The target is a NIPSNAP domain-containing protein from Actinomycetes.

Target sequence: MYQLRFYTLRTAEALQDYATVHWPRHIPSLRAFGVTTHGIWTDHDADTHRLVALIAYPDGADPGEVTAAYMASPEFAADMRGFDIGNIVDVEEVLLDPAALSPLS

Starting minibinder sequence: MKTAREKVRELMKIYGILIEVFKDYIEEKAEENGIEDFEDVDSLSDEEVEIFKKILEEFLKKAQ

The two are predicted to dock like this:
């Protein structure tokens, strides 16, 4: 099962910092929890201050349970250390099932 | 069915490490709402508990 995650940051500077420093810390930690990161992008419209991430959960896993376990872990706390969470304006998420011929399945 | 107080205790137990990392942020949000000591959940009024529950839930959403 795949998930798109949308993050709106307070400023363009906060977006660049999140995209290049803080969000990438999650990549190896998520992999240790069985979650694959397929990409991290910034919105081409710079005025949006938006980051988009695409991740995939392990087959048969409950995304909510995996996310809660990671967020409760020392690994997540270490990944979040030093981040100014006040820079996050909004977080949205969409769970996705691949279409039959989707190249990413 | 869980009360707001039970939910707050649960969230603080499950996410204790993360809450400690962002303690200054959470304290700031609590103080903005007139809550000065959230560590003793039993000392909070029913109104304060409802507010603090929302603070924690919004924090956890942002941290995702």
């Amino acid at each position: 099962m795949y998930q798109l995650r949308f993050y709106t940051l307070r400023t363009a500077e906060a977006l660049q910092d999140y995209a290049t420093v803080h969000w990438p810390r999650h990549i190896p930690s998520l992999r240790a929890f069985g979650v694959t990161t397929h990409g991290i992008w910034t919105d081409h419209d710079a005025d949006t201050h938006r980051l988009v991430a695409l991740i995939a959960y392990p087959d048969g896993a409950d995304p909510g349970e995996v996310t809660a376990a990671y967020m409760a872990s020392p690994e997540f706390a270490a990944d979040m250390r030093g981040f100014d969470i006040g820079n996050i304006v909004d977080v949205e998420e969409v769970l996705l099932d691949p279409a039959a011929l989707s190249p990413l399945s | 069915m869980k009360t707001a107080r039970e939910k707050v205790r649960e969230l603080m137990k499950i996410y204790g490490i993360l809450i400690e990392v962002f303690k200054d942020y959470i304290e700031e949000k609590a103080e903005e709402n007139g809550i000065e000591d959230f560590e003793d959940v039993d000392s909070l009024s029913d109104e304060e508990v409802e507010i603090f529950k929302k603070i924690l839930e919004e924090f956890l959403k942002k941290a995702q």

All structures and effects on binding described here are computed predictions, not laboratory measurements.

## Round 1

Problem: Binder L60 rests against target M71. True or false: L to V at position 60 would favor binding.

Solution: False; predicted binding falls sharply, and the starting design remains the incumbent. Valine only grazes M71, probably because it is too short, and contacts elsewhere shift.

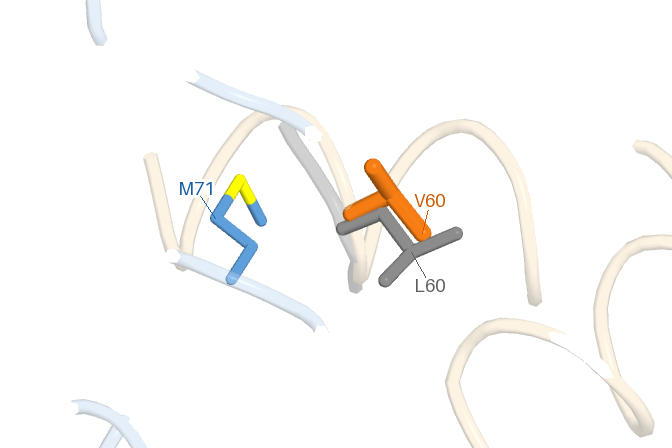
L to V at position 60 beside target M71, with the old side chain gray, the new one orange and the target blue. The close-ups each come from a single predicted structure, whose polar contacts are dashed; the text counts only contacts that most of the models share.

## Round 2

Problem: Binder Q64 touches target M71, and its backbone hydrogen-bonds to target R5 and Y7. What verdict would you give Q to L at position 64?

Solution: Unfavorable; predicted binding goes down. Leucine meets target R5, T67, M71 and F76, but the backbone bond to R5 disappears. Extra packing seems a poor trade for polarity here.

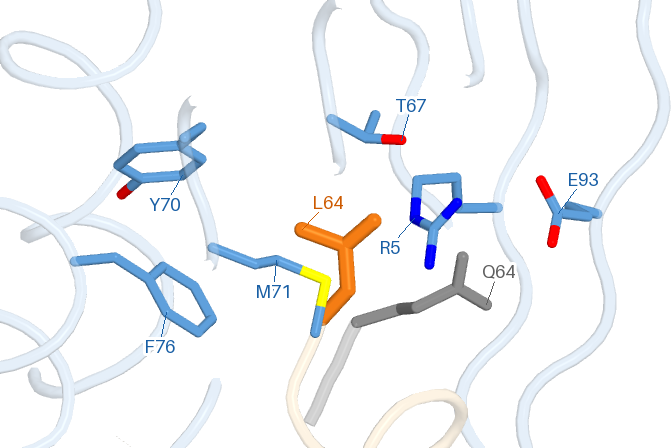
Q to L at position 64, with target R5, T67, M71 and F76.

## Round 3

Problem: Binder F59 leans on target I85. Does F to V at position 59 affect binding at all?

Solution: Not really; the prediction is about level, and the incumbent stays. Valine loses I85, while binder L18, V21 and F22 find new contacts that may compensate.

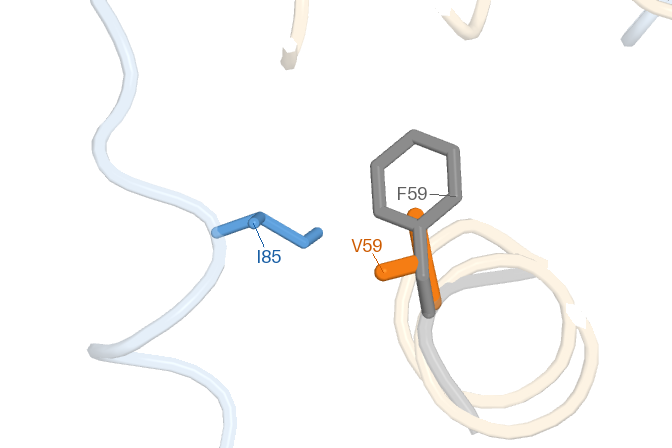
F to V at position 59, with target I85.

## Round 4

Problem: Binder Q64 still contacts target R5, Y7 and M71. Should you prioritize Q to K at position 64?

Solution: Yes; predicted binding rises, making this the incumbent. Lysine keeps those contacts and adds a salt bridge to the negatively charged target E93, the likely source of the gain.

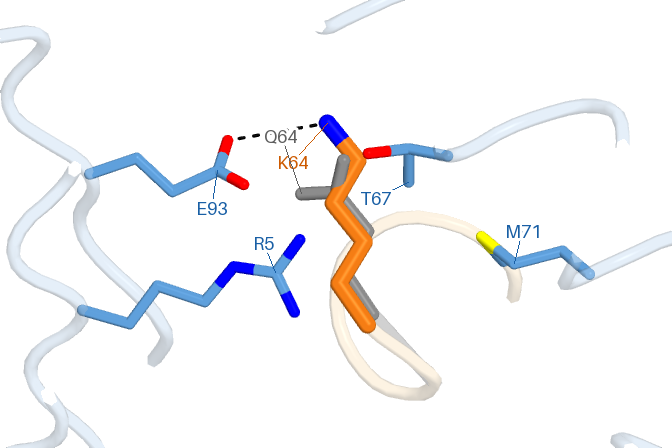
Q to K at position 64, with target R5, M71 and E93.

## Round 5

Problem: Binder L60 sits against target M71. True or false: L to E at position 60 would improve on the incumbent.

Solution: False; predicted binding is far worse. The binder cannot be placed reliably, so its contacts are unknown. A charged carboxylate presumably suits the nonpolar M71 poorly.

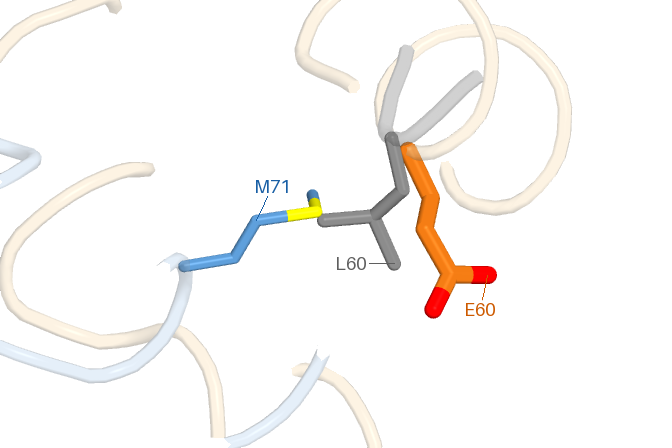
L to E at position 60, with target M71.

## Round 6

Problem: Binder I17 touches target P74 and A77. How would you judge I to L at position 17?

Solution: Favorable; predicted binding goes up, and L17 joins the incumbent. Leucine keeps only P74, so the contacts do not explain the gain, though its shape may fit better.

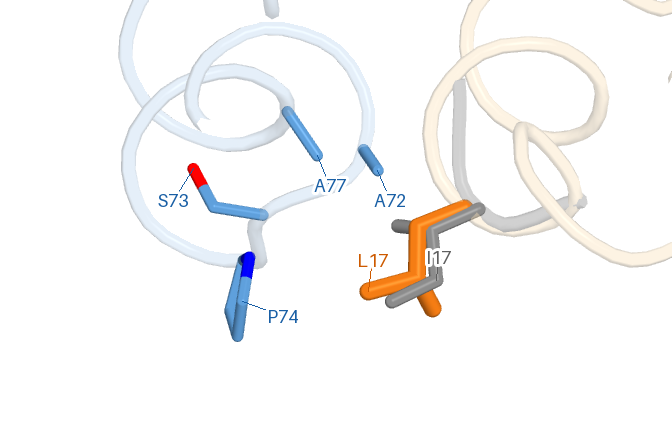
I to L at position 17, with target P74 and A77.

## Round 7

Problem: Binder K61 forms a salt bridge with target D90, while binder E27 and F52 make no lasting target contact. Does combining E to Q at position 27, F to I at position 52 and K to R at position 61 do anything?

Solution: Yes, it strengthens predicted binding, and all three substitutions carry forward. Arginine keeps the bridge and adds a hydrogen bond to the backbone of target V91, while the other two remain off the interface. That bond may help, but no substitution is tested alone.

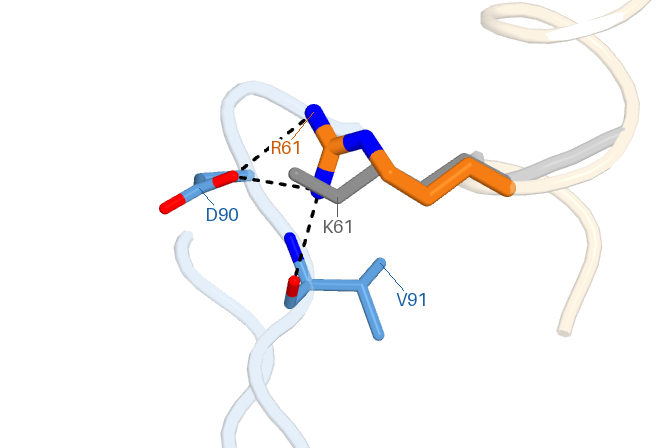
K to R at position 61, with target D90 and V91.

## Round 8

Problem: Binder I14 just brushes target A72. Does I to Q at position 14 deserve priority?

Solution: Not particularly; predicted binding is essentially unchanged, so I14 stays. Glutamine skims target A68 and A72, suggesting a tolerant edge position.

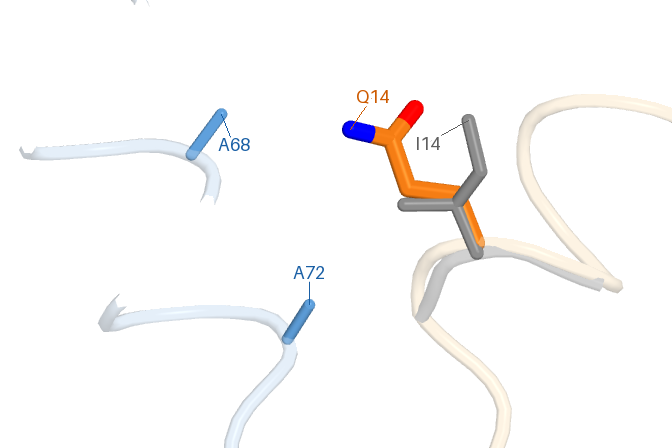
I to Q at position 14, with target A68 and A72.

## Round 9

Problem: Binder L17 lies against target P74. True or false: L to V at position 17 would favor binding.

Solution: False; it is predicted to bind less well than the incumbent. Valine touches target A77 instead, which suggests that reaching the ring of P74 matters more.

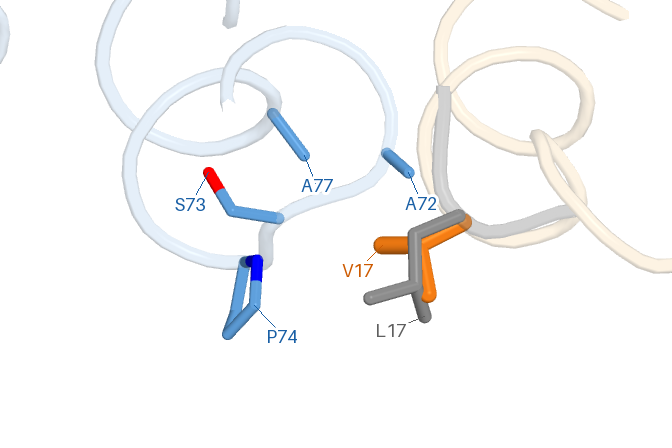
L to V at position 17, with target P74 and A77.

## Round 10

Problem: Binder K13 has no stable target contact, binder F22 nestles among target M80, F83 and I85, and binder K64 pairs with target E93. What is your verdict on K to E at position 13, F to S at position 22 and K to Q at position 64 together?

Solution: Very unfavorable; predicted binding drops steeply. Position 13 stays uninvolved, serine scarcely reaches I85, and glutamine replaces the salt bridge with a hydrogen bond. Lost nonpolar packing and lost charge pairing may both contribute.

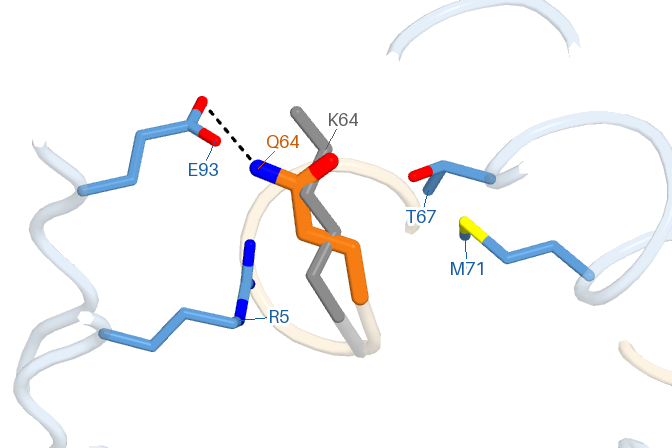
K to Q at position 64, with target R5, M71 and E93.

## Round 11

Problem: Binder K53 has no regular partner on the target. Does K to L at position 53 change binding?

Solution: Not really; it is neutral in the prediction and is not kept. Binder Y25 picks up target G86, but leucine itself stays out of contact, probably explaining the flat result.

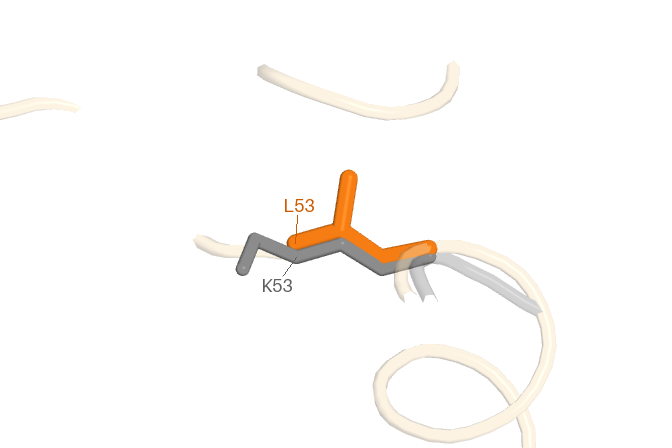
K to L at position 53, with no target residue near enough to show.

## Round 12

Problem: Binder F22 contacts target M80, F83 and I85. Should you prioritize F to M at position 22?

Solution: There is no particular reason to; predicted binding holds steady, and F22 stays. Methionine loses F83 but retains M80 and I85, apparently enough nonpolar contact for this patch.

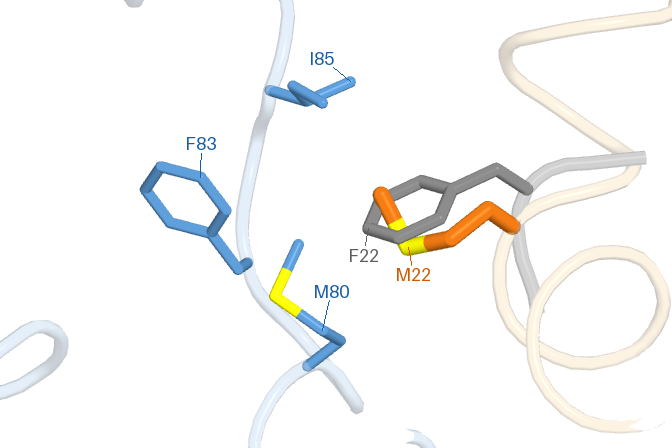
F to M at position 22, with target M80, F83 and I85.

## Round 13

Problem: Binder R61 bridges to target D90 and hydrogen-bonds to the backbone of target V91. True or false: R to F at position 61 would favor binding.

Solution: False; predicted binding is much weaker. Phenylalanine makes no lasting target contact, and binder K62 loses its packing against target I88. A bulky nonpolar ring may suit this polar spot poorly and unsettle its neighbor.

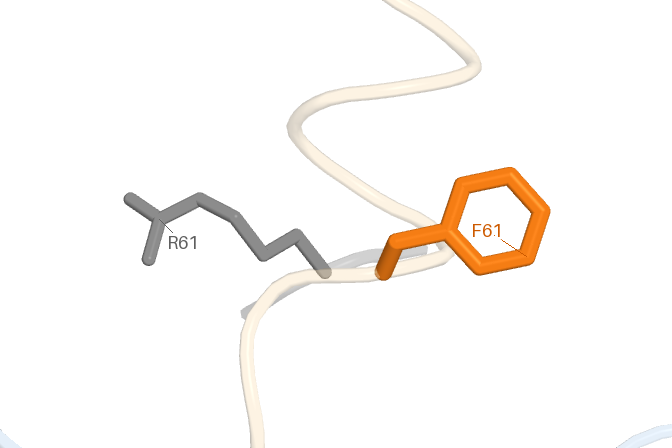
R to F at position 61, with the old binder overlaid on the new pose and no target residue near enough to show.

## Round 14

Problem: Binder R61 still engages target D90 and V91. What verdict would you give R to E at position 61?

Solution: Neutral; predicted binding is flat, and R61 stays. Glutamate loses both interactions and sits near the like-charged target E93, so the contacts do not explain this tolerance. Losing the salt bridge is therefore unlikely to account for round 13 alone.

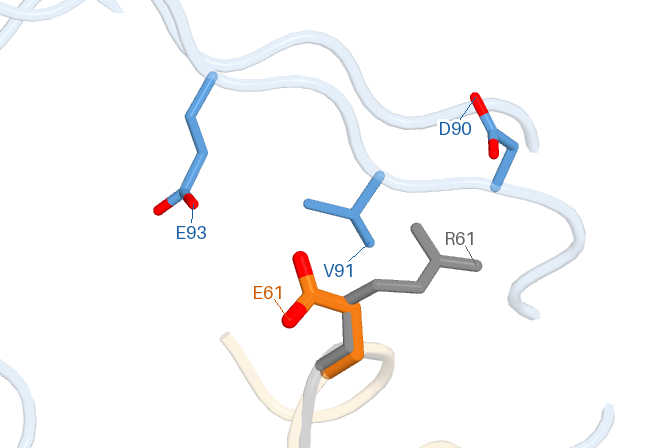
R to E at position 61, with target D90, V91 and E93.

## Round 15

Problem: Binder Y15 covers target A68, M71 and A72. Does Y to M at position 15 do anything to binding?

Solution: Yes, it greatly weakens predicted binding. No dependable bound arrangement emerges. The broad ring may give support against this target helix that flexible methionine cannot.

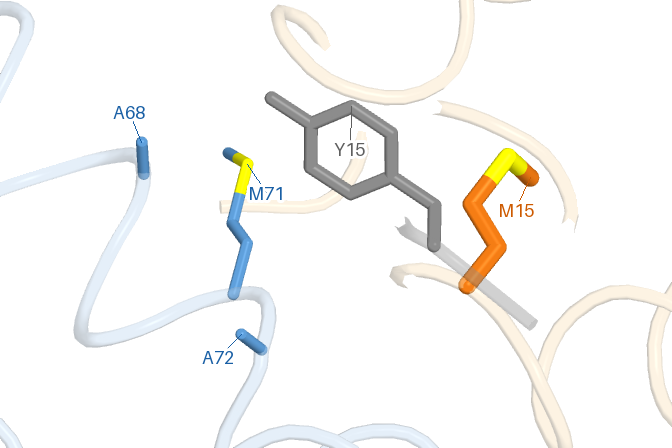
Y to M at position 15, with target A68, M71 and A72.

## Round 16

Problem: Binder F22 touches target M80, F83 and I85, binder E47 lies off the interface, and binder K64 bridges to target E93. Would you prioritize combining F to Y at position 22, E to D at position 47 and K to Q at position 64?

Solution: Not especially; predicted binding is similar, and the incumbent stands. Tyrosine hydrogen-bonds to the backbones of M80 and F83, aspartate stays uninvolved, and glutamine loses E93. A gain at position 22 may offset a loss at 64, though the effects cannot be separated.

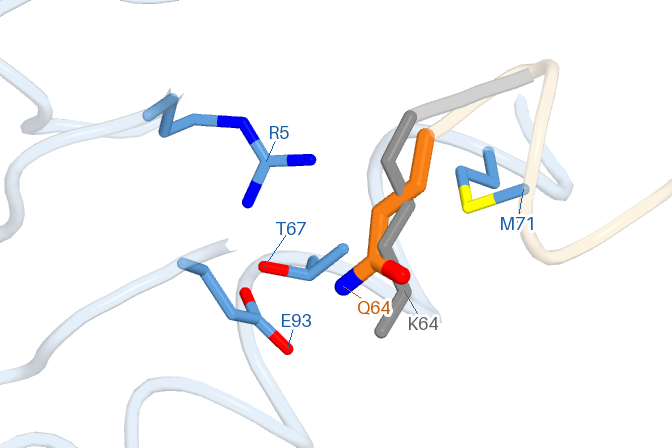
K to Q at position 64, with target R5, T67, M71 and E93.

## Round 17

Problem: Binder L18 fits against target F76 and M80. True or false: L to F at position 18 would favor binding.

Solution: False; predicted binding falls far below the incumbent's. Phenylalanine keeps both partners, but binder K62 loses target I85 and binder Y25 gains target G86. The larger ring may nudge the binder out of place.

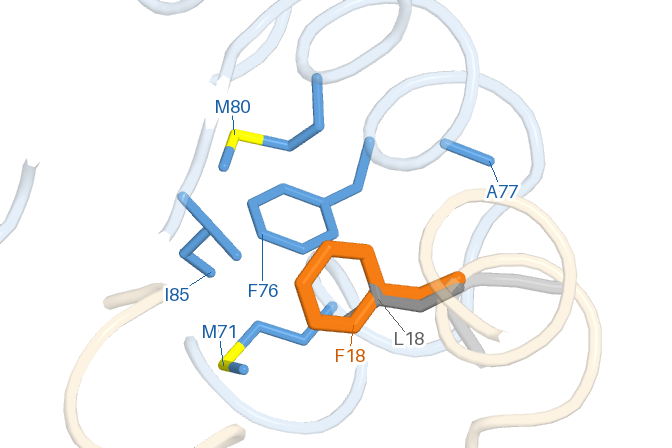
L to F at position 18, with target F76, M80 and I85.

## Round 18

Problem: Binder I14 lightly touches target A72. How would you rate I to L at position 14?

Solution: Neutral; predicted binding hardly moves, and I14 remains. Leucine settles more firmly on A72, but this peripheral contact seems to add little.

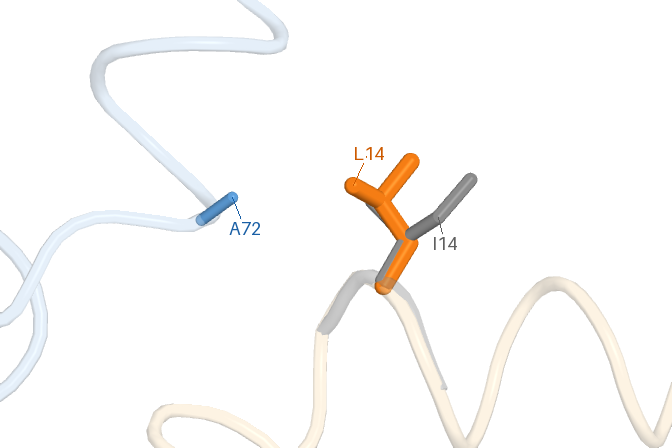
I to L at position 14, with target A72.

## Round 19

Problem: Binder I14 grazes target A72, binder L18 meets target F76 and M80, and binder F59 touches target I85. Do I to V at position 14, L to F at position 18 and F to Y at position 59 together alter binding?

Solution: Yes, they weaken predicted binding. Valine and tyrosine keep the old partners, while phenylalanine now meets target M71, F76 and I85. Among other shifts, binder K64 loses its backbone bond to target R5. Crowding at position 18 is a plausible cause, given round 17.

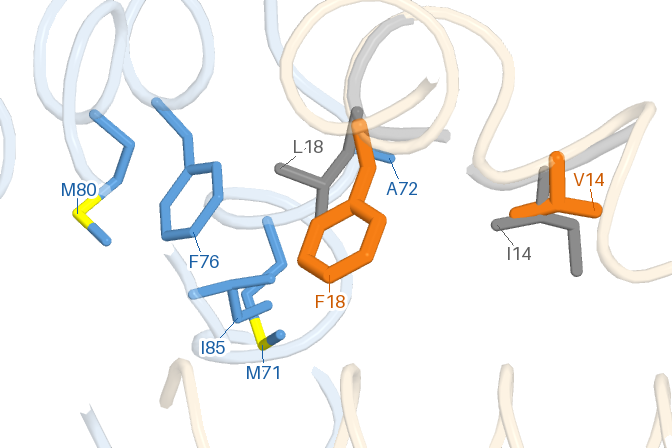
L to F at position 18 and I to V at position 14, with target M71, A72, F76, M80 and I85.

## What the target wants

The best design is the incumbent from round 7, predicted to bind far better than the start. It carries the new residues L17, Q27, I52, R61 and K64.

Final sequence: MKTAREKVRELMKIYGLLIEVFKDYIQEKAEENGIEDFEDVDSLSDEEVEIIKKILEEFLRKAK

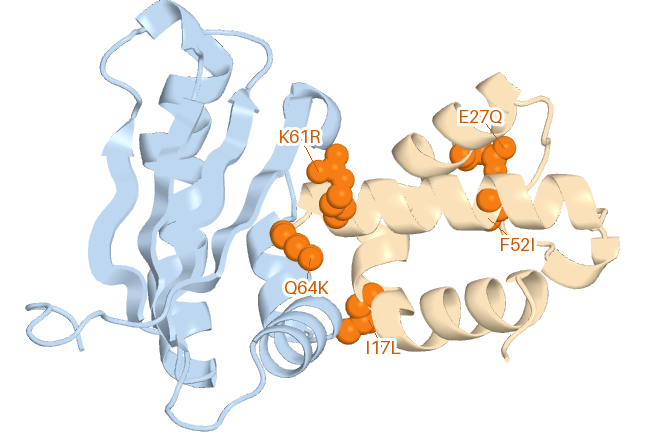
The final complex, with the target pale blue, the binder pale orange and side chains that differ from the start as orange spheres.

The predictions favor a closely fitted nonpolar face on the binder: Y15 and L60 against target M71, L17 against target P74, and L18 against target F76 and M80. Binder position 22 suits a large hydrophobic side chain, such as phenylalanine or methionine, beside target M80 and I85.

Near the binder's C-terminus they favor polar residues. Binder K64 pairs with target E93 while its backbone holds target R5 and Y7, and binder R61 reaches target D90 and V91, although glutamate does about as well there. Binder positions 14, 53 and 59 tolerate the single substitutions tried.

The predictions argue against valine at binder position 17 or 60, glutamate at 60, methionine at 15, phenylalanine at 18 or 61, and leucine at 64.